# Fitting a nanobody to octopus CRADD

An arginine on a helix of the octopus death domain-containing protein CRADD is the landmark of this binding site. Its side chain offers a binder a hydrocarbon stem to lean on and a positively charged tip that donates hydrogen bonds. All structures and effects described here are predicted, and none comes from a measurement.

Target sequence: MANKQQLRNSIKIKRCREDLVQGLDDVTIKNMVDHFLSQSFITSEEKNVIQAKETEQEKARKLLDVIHRKVESQDKQNKSKLFNGFVKCLREHNPSLATTVENADDSVPNDESVPNDELDIDNILERVKNIDLNEKMLNRILMRMGSGWESVASELGIESIKIDNVRQDNPYCTHNQKFEAFNSWRKKQAHGRGALKKLIKAIYYCSVNCNVNMNKILECIEDP

Starting nanobody (VHH): QVQLVESGGGLVQAGGSLRLSCAASGSIANSIRVGWYRQAPGKQRELVAAISLSNKITYADSVKGRFTLSRDNAKNTVYLQMNSLKPEDTAVYYCNVRQDEEYWGQGTQVTVSS

Predicted starting complex, target first:
Amino acid sequence: MANKQQLRNSIKIKRCREDLVQGLDDVTIKNMVDHFLSQSFITSEEKNVIQAKETEQEKARKLLDVIHRKVESQDKQNKSKLFNGFVKCLREHNPSLATTVENADDSVPNDESVPNDELDIDNILERVKNIDLNEKMLNRILMRMGSGWESVASELGIESIKIDNVRQDNPYCTHNQKFEAFNSWRKKQAHGRGALKKLIKAIYYCSVNCNVNMNKILECIEDP
Amino acid sequence: QVQLVESGGGLVQAGGSLRLSCAASGSIANSIRVGWYRQAPGKQRELVAAISLSNKITYADSVKGRFTLSRDNAKNTVYLQMNSLKPEDTAVYYCNVRQDEEYWGQGTQVTVSS
């Protein structure tokens, strides 16, 4: 999704702030500012404030503050073009710094949750494809699934008659209903491989209707 | 099999800084957890900082605001910037990578003198 890439690009610039302040010179800053103005990413007032600073470091700091504000805007198209223009201008004058920015860590800070629809689910599924779904992990995942677990069960191919039976067998314990249904399904999966991937994919697909926090689901995999 | 080599540990005065590095022999971009743990004498190994499967960074409460975890995917390297060090931070620091298996480095000693 374009929004996921925009968040990651913003994080890259933020992570490189000290390197950028030390590495941006007047020529590079001027070229960036002129480019951003021509693309309407910044206003003439913002250009003037940046260029009015006394030192290259002060200009760089102000430029980066303006970029940070613009990248946090909700305009998806401008965010992508802004980052690409930033790196292009940087590469023309400092290729090693441009590479540093492009390769910078884009991990999200601890105090920020990643919304479900902003997760890179294809990458997550690739990373978990060889992780076994054992009973302990299944139990933890099921504790994080609320209402709508039946939709996830159906997505995995668990028959409606099975869902009805587990409800009849466990009329006052929803967790036992879920466990019986999903553990039966898990045992039918060849050698336990791929079951976790299938389960996470099904939960994600149903996540709009299941009121589930995917971050909490993924934590169940990460813990021993 | 991924091999992890820590560096950057040592002796430092309270209030000082150290930067730990962990070089991996293979790609860490496909890991479900990447981070640092520490173990002080007579204590259990505890989490210091880790990048999760959702790309969220978690810090132990005792180091939040003082330590910064980062990684360079092109170099398969994980860093721990430790600022405002306290004697309580004295421990062996272990690099950790979880993929289908858990991988640990040999550990690097950090000693903070008062």

That arginine is the target's Arg127. Nearby lie a second helix, carrying Asn215, Leu218, Glu219 and Glu222, and a loop that includes Val108 through Val114. The nanobody's first binding loop, CDR1, rests against Arg127. Its CDR2 sets Leu53 between the helices and runs alongside the target loop, while CDR3 skims the edge of the site. Each candidate adds substitutions to the best design so far, initially the starting nanobody, and is compared with it.

## CDR1 and the edges of the site

The modeled complex suggests that Arg33Gly + Lys56Glu + Arg98Ser greatly loosens binding. In the starting binder, Arg33 hydrogen-bonds to the backbone of target Glu222, Lys56 rests on target Asn110, and Arg98 grazes the site. The variant has no reliable pose. Each substitution removes a positive charge, which may suit this acidic surface poorly.

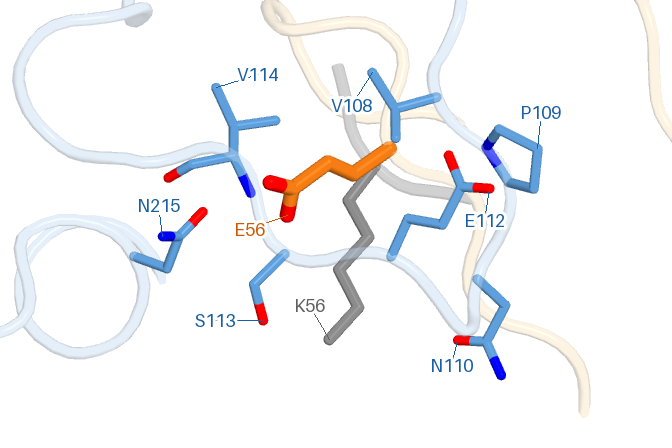
Lys56Glu is laid onto the earlier pose, with the old side chain gray, the new one orange, and target residues including Asn110 and Glu112 blue. Here and below, any dashes link polar atoms that lie close in one sampled model; the text goes by what most predictions agree on, which may be fewer bonds.

The Ser31Trp + Ile32Tyr + Ile57Thr variant is likely to bind far less avidly than the best design so far. The binder's Ser31 backbone and Ile32 side chain originally engage target Arg127, while Ile57 pairs its backbone with target Val108 and Asn110. The new aromatic rings could crowd Arg127, although the variant's placement is too uncertain to show it.

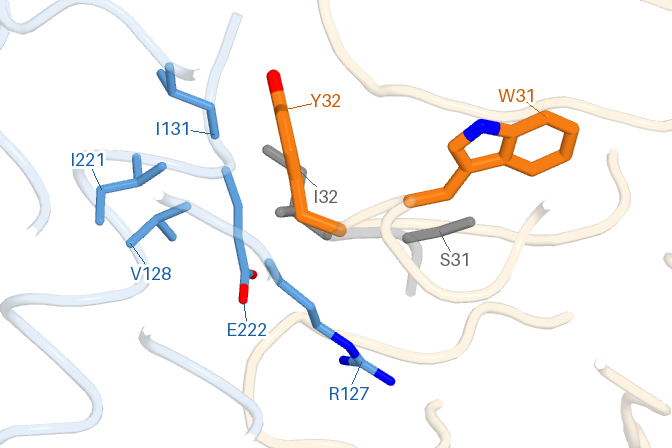
Ile32Tyr and Ser31Trp appear with target Arg127, Val128 and Ile131.

Ile32Tyr + Asn55Trp + Asp100Leu is expected to weaken the complex severely. Besides Ile32, this replaces the binder's Asn55, whose backbone bonds to that of target Val108, and Asp100, which brushes target Asn130 and Ile131. No dependable pose emerges. Added bulk is a plausible cause, since even a backbone bond needs room for the attached side chain.

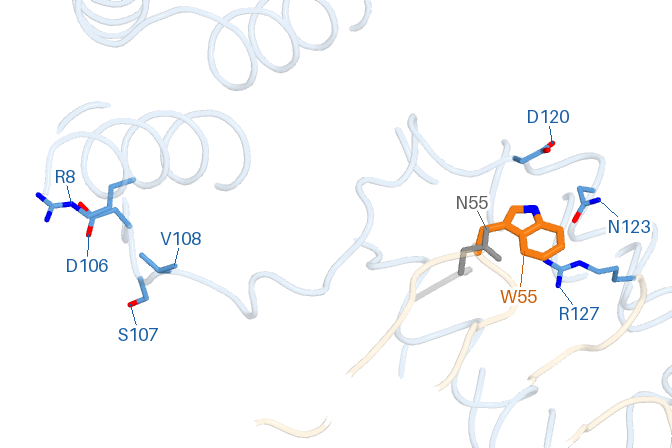
Asn55Trp is shown among target Ser107, Val108, Asn123 and Arg127.

## CDR2 and the cleft between the helices

Modeling suggests that Ser31Lys + Leu53Met + Tyr59Asn loosens binding. The binder's Leu53 nestles among target Ile124, Arg127, Val128, Leu218 and Glu222, with its backbone hydrogen-bonded to Arg127 and Glu222, and Tyr59 leans on target Asn110. The new contacts are unresolved. Methionine may fill the cleft less snugly than branched leucine, and Lys31 may repel Arg127.

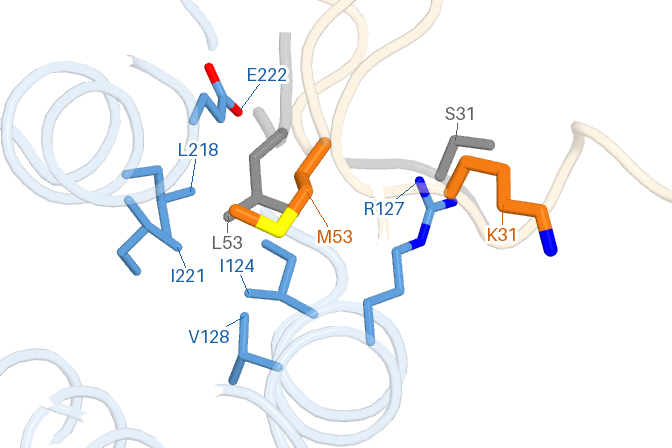
Leu53Met and Ser31Lys are drawn with target Ile124, Arg127 and Leu218.

The Ile32Leu + Leu53Tyr + Lys56Leu variant is predicted to bind much less avidly. It alters side chains that meet target Arg127, the cleft and target Asn110, respectively, and it cannot be placed with confidence. Tyrosine's large, hydroxyl-tipped ring may be a poor match for a largely hydrophobic space that holds leucine.

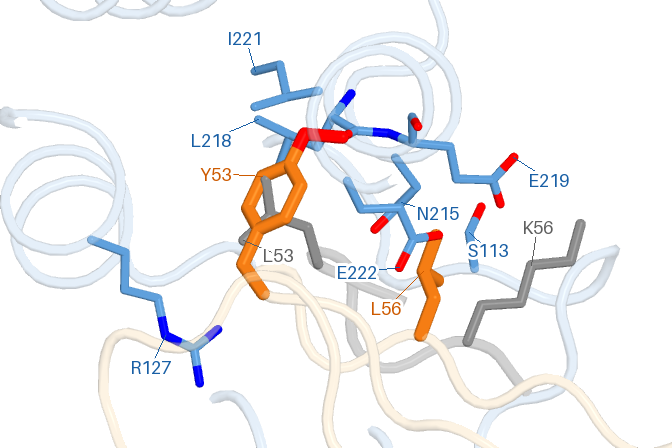
Leu53Tyr and Lys56Leu appear with target Arg127, Asn215, Leu218 and Glu222.

Ser52His + Leu53Gly + Ile57Val is expected to weaken the complex greatly. The binder's Ser52 only skims target Arg127 and Glu222, and Ile57 rests on target Ser107. With no credible new pose, the simplest inference concerns position 53: glycine would leave the cleft empty and make CDR2 more flexible.

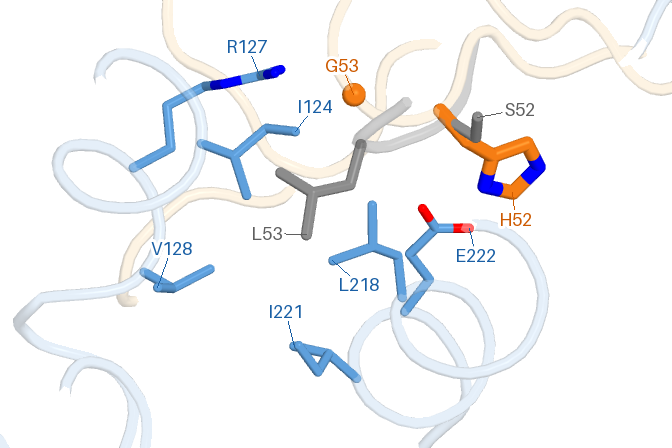
Leu53Gly and Ser52His are overlaid on the earlier pose beside target Ile124, Arg127 and Glu222.

The modeled complex suggests that Arg33Asn + Ile51Val + Tyr59Phe leaves binding about the same. The binder's Asn33 still hydrogen-bonds to target Glu222, and Arg98 gains a bond to that residue's backbone. Val51 hardly reaches target Ser107, and Phe59 loses the contact with target Asn110. Those loop contacts may be dispensable, or offset by the new bond. The starting nanobody remains the best design so far.

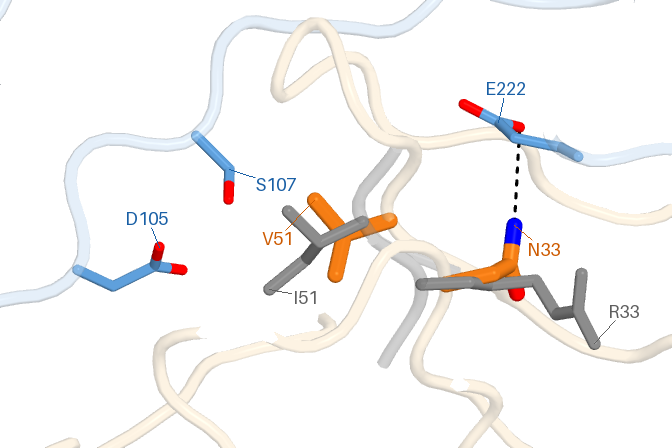
Arg33Asn and Ile51Val are shown with target Asp105, Ser107 and Glu222.

The Leu53Tyr + Thr58Ser + Arg98Trp variant is likely to bind far less avidly. Tyrosine again replaces the leucine in the cleft, the binder's Thr58, which hydrogen-bonds to target Asn110, loses its methyl group, and a bulky ring replaces the charge near target Glu222. No trustworthy pose results. A second loss with Tyr53 casts suspicion on it without isolating it.

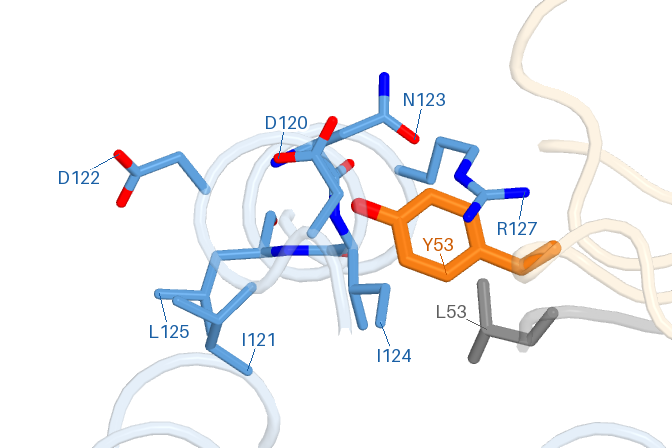
Leu53Tyr is laid onto the earlier pose near target Asn123, Ile124 and Arg127.

Ser52Asp + Leu53His + Lys56Ser is expected to make the complex much weaker. Its geometry is uncertain, but the old contacts suggest reasons. The binder's Asp52 would bring negative charge toward target Glu222, and His53 would put a polar ring against target Ile124, Val128 and Leu218. Ser56 may also fall short of target Asn110.

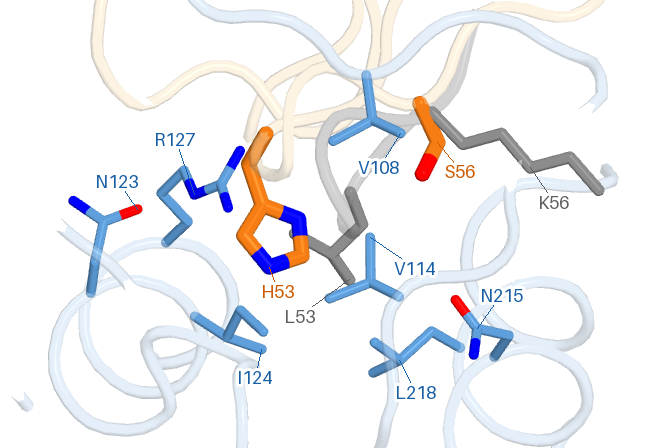
Leu53His and Lys56Ser are superimposed on the earlier pose with target Val114, Ile124, Arg127 and Leu218.

## The rim around target Asn215 and Glu222

Modeling suggests that Ser54His + Tyr59Asn + Arg98Gly loosens binding. The binder's small Ser54 hydrogen-bonds to target Asn215, an arrangement that a histidine ring may be unable to copy. The candidate also gives up the ring against target Asn110 and the arginine near Glu222, and it settles into no clear pose.

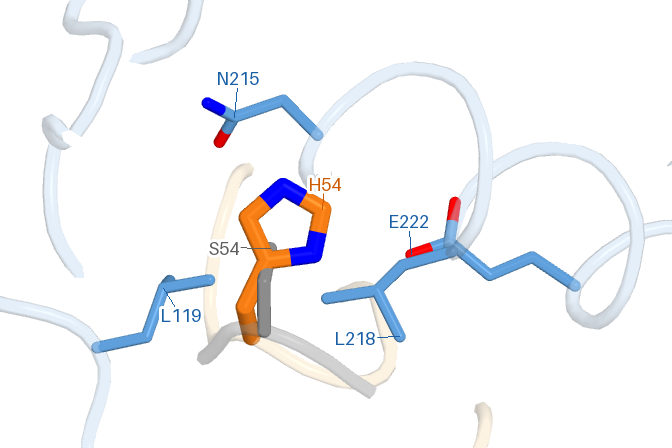
Ser54His appears with target Leu119, Asn215, Leu218 and Glu222.

The Ser31Asp + Tyr59Ile + Arg98Tyr variant is predicted to bind much less avidly. An acid near target Arg127 looks attractive, but the binder's Ser31 bonds through its backbone, so its side chain need not face that charge. Tyr59 rests on target Asn110, and Arg98 only grazes target Ile131, Ile221 and Glu222. Without a reliable new pose, these contacts do not explain so large a loss.

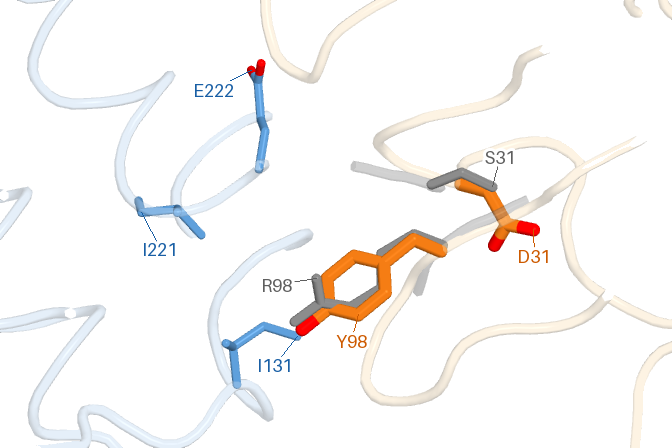
Arg98Tyr and Ser31Asp are laid onto the earlier pose with target Ile131, Ile221 and Glu222.

Ser52Tyr + Leu53Gln + Ser54Thr is expected to weaken the complex sharply. Judging from the old pose, as the new one is doubtful, it adds a large ring near target Glu222, a polar amide in the cleft and a methyl group beside target Asn215. Burying glutamine among hydrophobic side chains is a plausible cost.

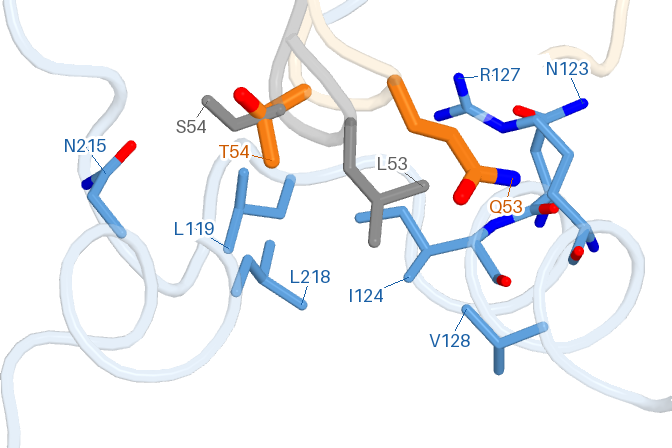
Leu53Gln and Ser54Thr are overlaid on the earlier pose among target Ile124, Arg127, Asn215 and Leu218.

## The flanks of CDR2 and the target loop

The modeled complex suggests that Ser31Ala + Asn55Asp + Thr58Lys tightens binding. Binder position 55 trades its backbone bond with target Val108 for a salt bridge, a pairing of opposite charges, with Arg127. Ala31 keeps the backbone bond to Arg127, Ile32 gains contact with target Ile131, and Lys58 lacks the old bond to target Asn110. The salt bridge is the likeliest contributor, though it is not tested alone. All three substitutions are carried forward.

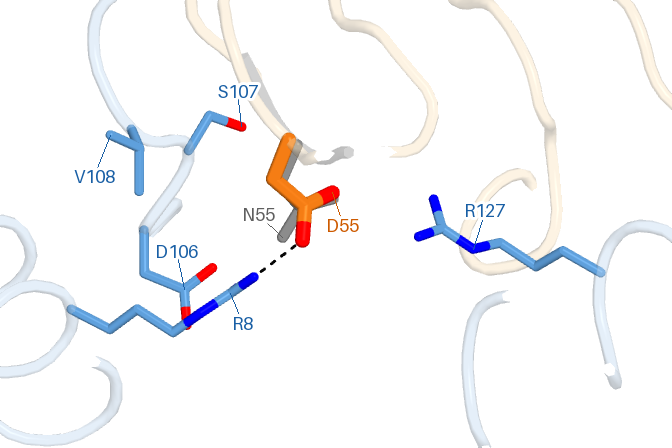
Asn55Asp is drawn with target Ser107, Val108 and Arg127.

The Ser52His + Ile57Val + Lys58Arg variant is likely to bind about as well as the best design so far. The binder's His52 lies against target Glu222 and hydrogen-bonds to it. Positions 57 and 58 had no steady partners; now Val57 brushes target Asn110 and Arg58 forms a salt bridge with Glu219. However, Ile32 loses target Ile131, perhaps canceling the gains. These substitutions are not kept.

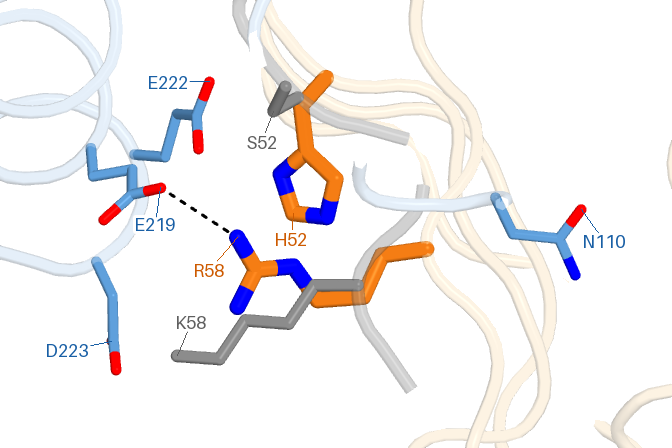
Lys58Arg and Ser52His appear with target Asn110, Glu219 and Glu222.

Asn30Pro + Ser54Arg + Asp55Glu is expected to weaken the complex greatly. No convincing pose remains, so the reasons are inferred. Proline could distort CDR1 beside target Arg127, and arginine may be too large where the binder's Ser54 skims target Val114, Leu119 and Leu218. Glutamate keeps the charge of Asp55, but its extra length could misalign the salt bridge.

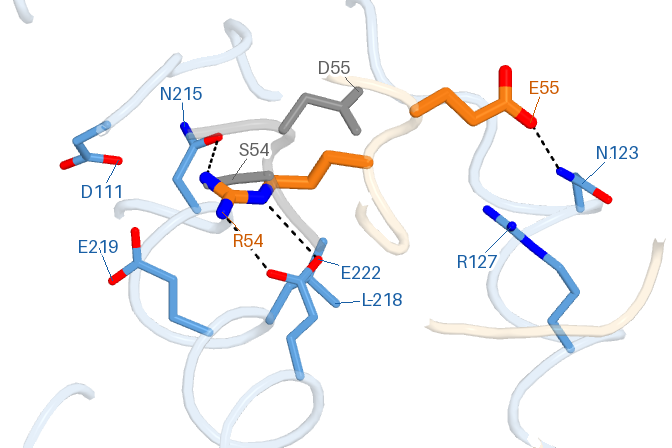
Ser54Arg and Asp55Glu are shown with target Arg127, Asn215, Leu218 and Glu222.

Modeling suggests that Asn30Leu + Ser52Arg + Ser54Thr tightens binding. The pose shifts, and glancing contacts become substantial. The binder's Leu30 lies against target Glu126 and Arg127, Arg52 forms a salt bridge with target Glu222, and Thr54 fits against target Asn215 and Leu218. Closer packing and matched charge probably both help. Thr54 earlier accompanied a large loss, which shows why a group's result cannot be assigned to each member. This becomes the best design so far.

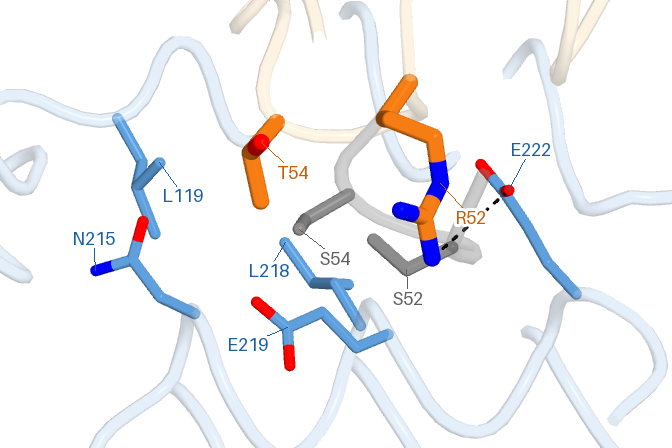
Ser54Thr and Ser52Arg appear with target Asn215, Leu218, Glu219 and Glu222.

The Lys56Ser + Tyr59Arg + Gln99Thr variant is predicted to bind more avidly. The pose shifts again, and the backbone of the binder's Arg59 hydrogen-bonds to target Asp111, where Tyr59 had no lasting contact. Ser56 only brushes target Glu112, on which lysine had rested, and position 99 still grazes target Ile131. A smaller residue at 56 may let CDR2 settle differently along the acidic loop. All three substitutions are kept.

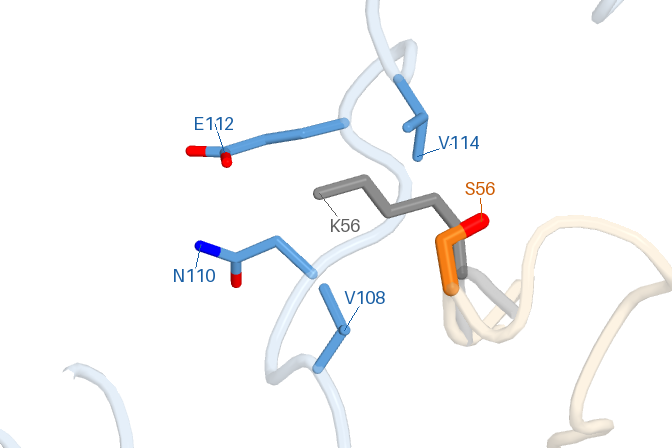
Lys56Ser is shown with the old binder laid onto the new pose, near target Val108, Asn110, Glu112 and Val114.

Leu53Phe + Thr54Val + Arg59Ser is expected to make the complex far weaker. The binder's Phe53 retains leucine's contacts and adds target Ile221, while Val54 meets target Val114 and Leu119 just as Thr54 now does. Ser59 loses the bond to target Asp111. The contacts hardly explain the size of the drop, though strain from the larger ring or the loss of a positive charge may contribute.

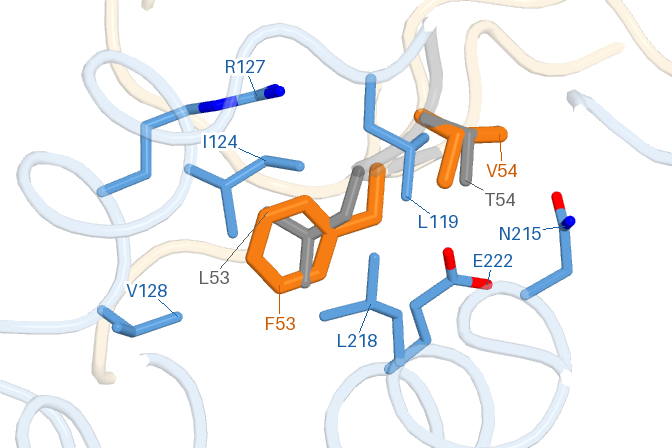
Leu53Phe and Thr54Val are drawn with target Leu119, Ile124, Arg127 and Leu218.

## The whole interface

The best design overall carries Asn30Leu + Ser31Ala + Ser52Arg + Ser54Thr + Asn55Asp + Lys56Ser + Thr58Lys + Tyr59Arg + Gln99Thr. It is predicted to bind far better than the starting nanobody, with moderate confidence in the modeled interface.

Final sequence: QVQLVESGGGLVQAGGSLRLSCAASGSIALAIRVGWYRQAPGKQRELVAAIRLTDSIKRADSVKGRFTLSRDNAKNTVYLQMNSLKPEDTAVYYCNVRTDEEYWGQGTQVTVSS

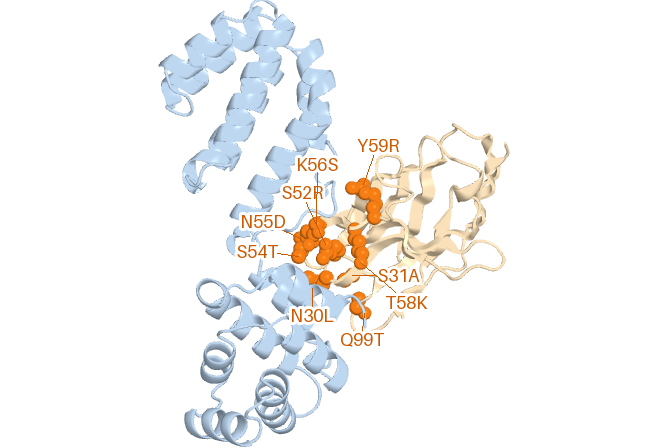
The final complex shows the target in pale blue and the binder in pale orange, with side chains that differ from the start as orange spheres.

The predictions favor a binder that fills the cleft with leucine at position 53 and matches the charges on either side, with Asp55 against target Arg127 and Arg52 against target Glu219 and Glu222. They also favor aliphatic Leu30 and Ile32 along Arg127, a small residue at 31, and a compact threonine at 54. The binder's Arg33 bonds to the backbone of target Glu222, and the backbones of Ile57 and Arg59 hold target Asp111. One possible liability remains untested: the binder's framework Arg71 sits close to the like charge of Arg127.

The predictions disfavor every candidate that replaces the binder's Leu53, Ile32 or Arg98, as well as those with bulky residues at 31 or 54, or with tryptophan or glutamate at 55. Because substitutions always come in groups here, these are patterns and do not establish the effect of any single residue. Overall, the favored binder keeps its aliphatic center and surrounds it with modest extra packing and complementary charges.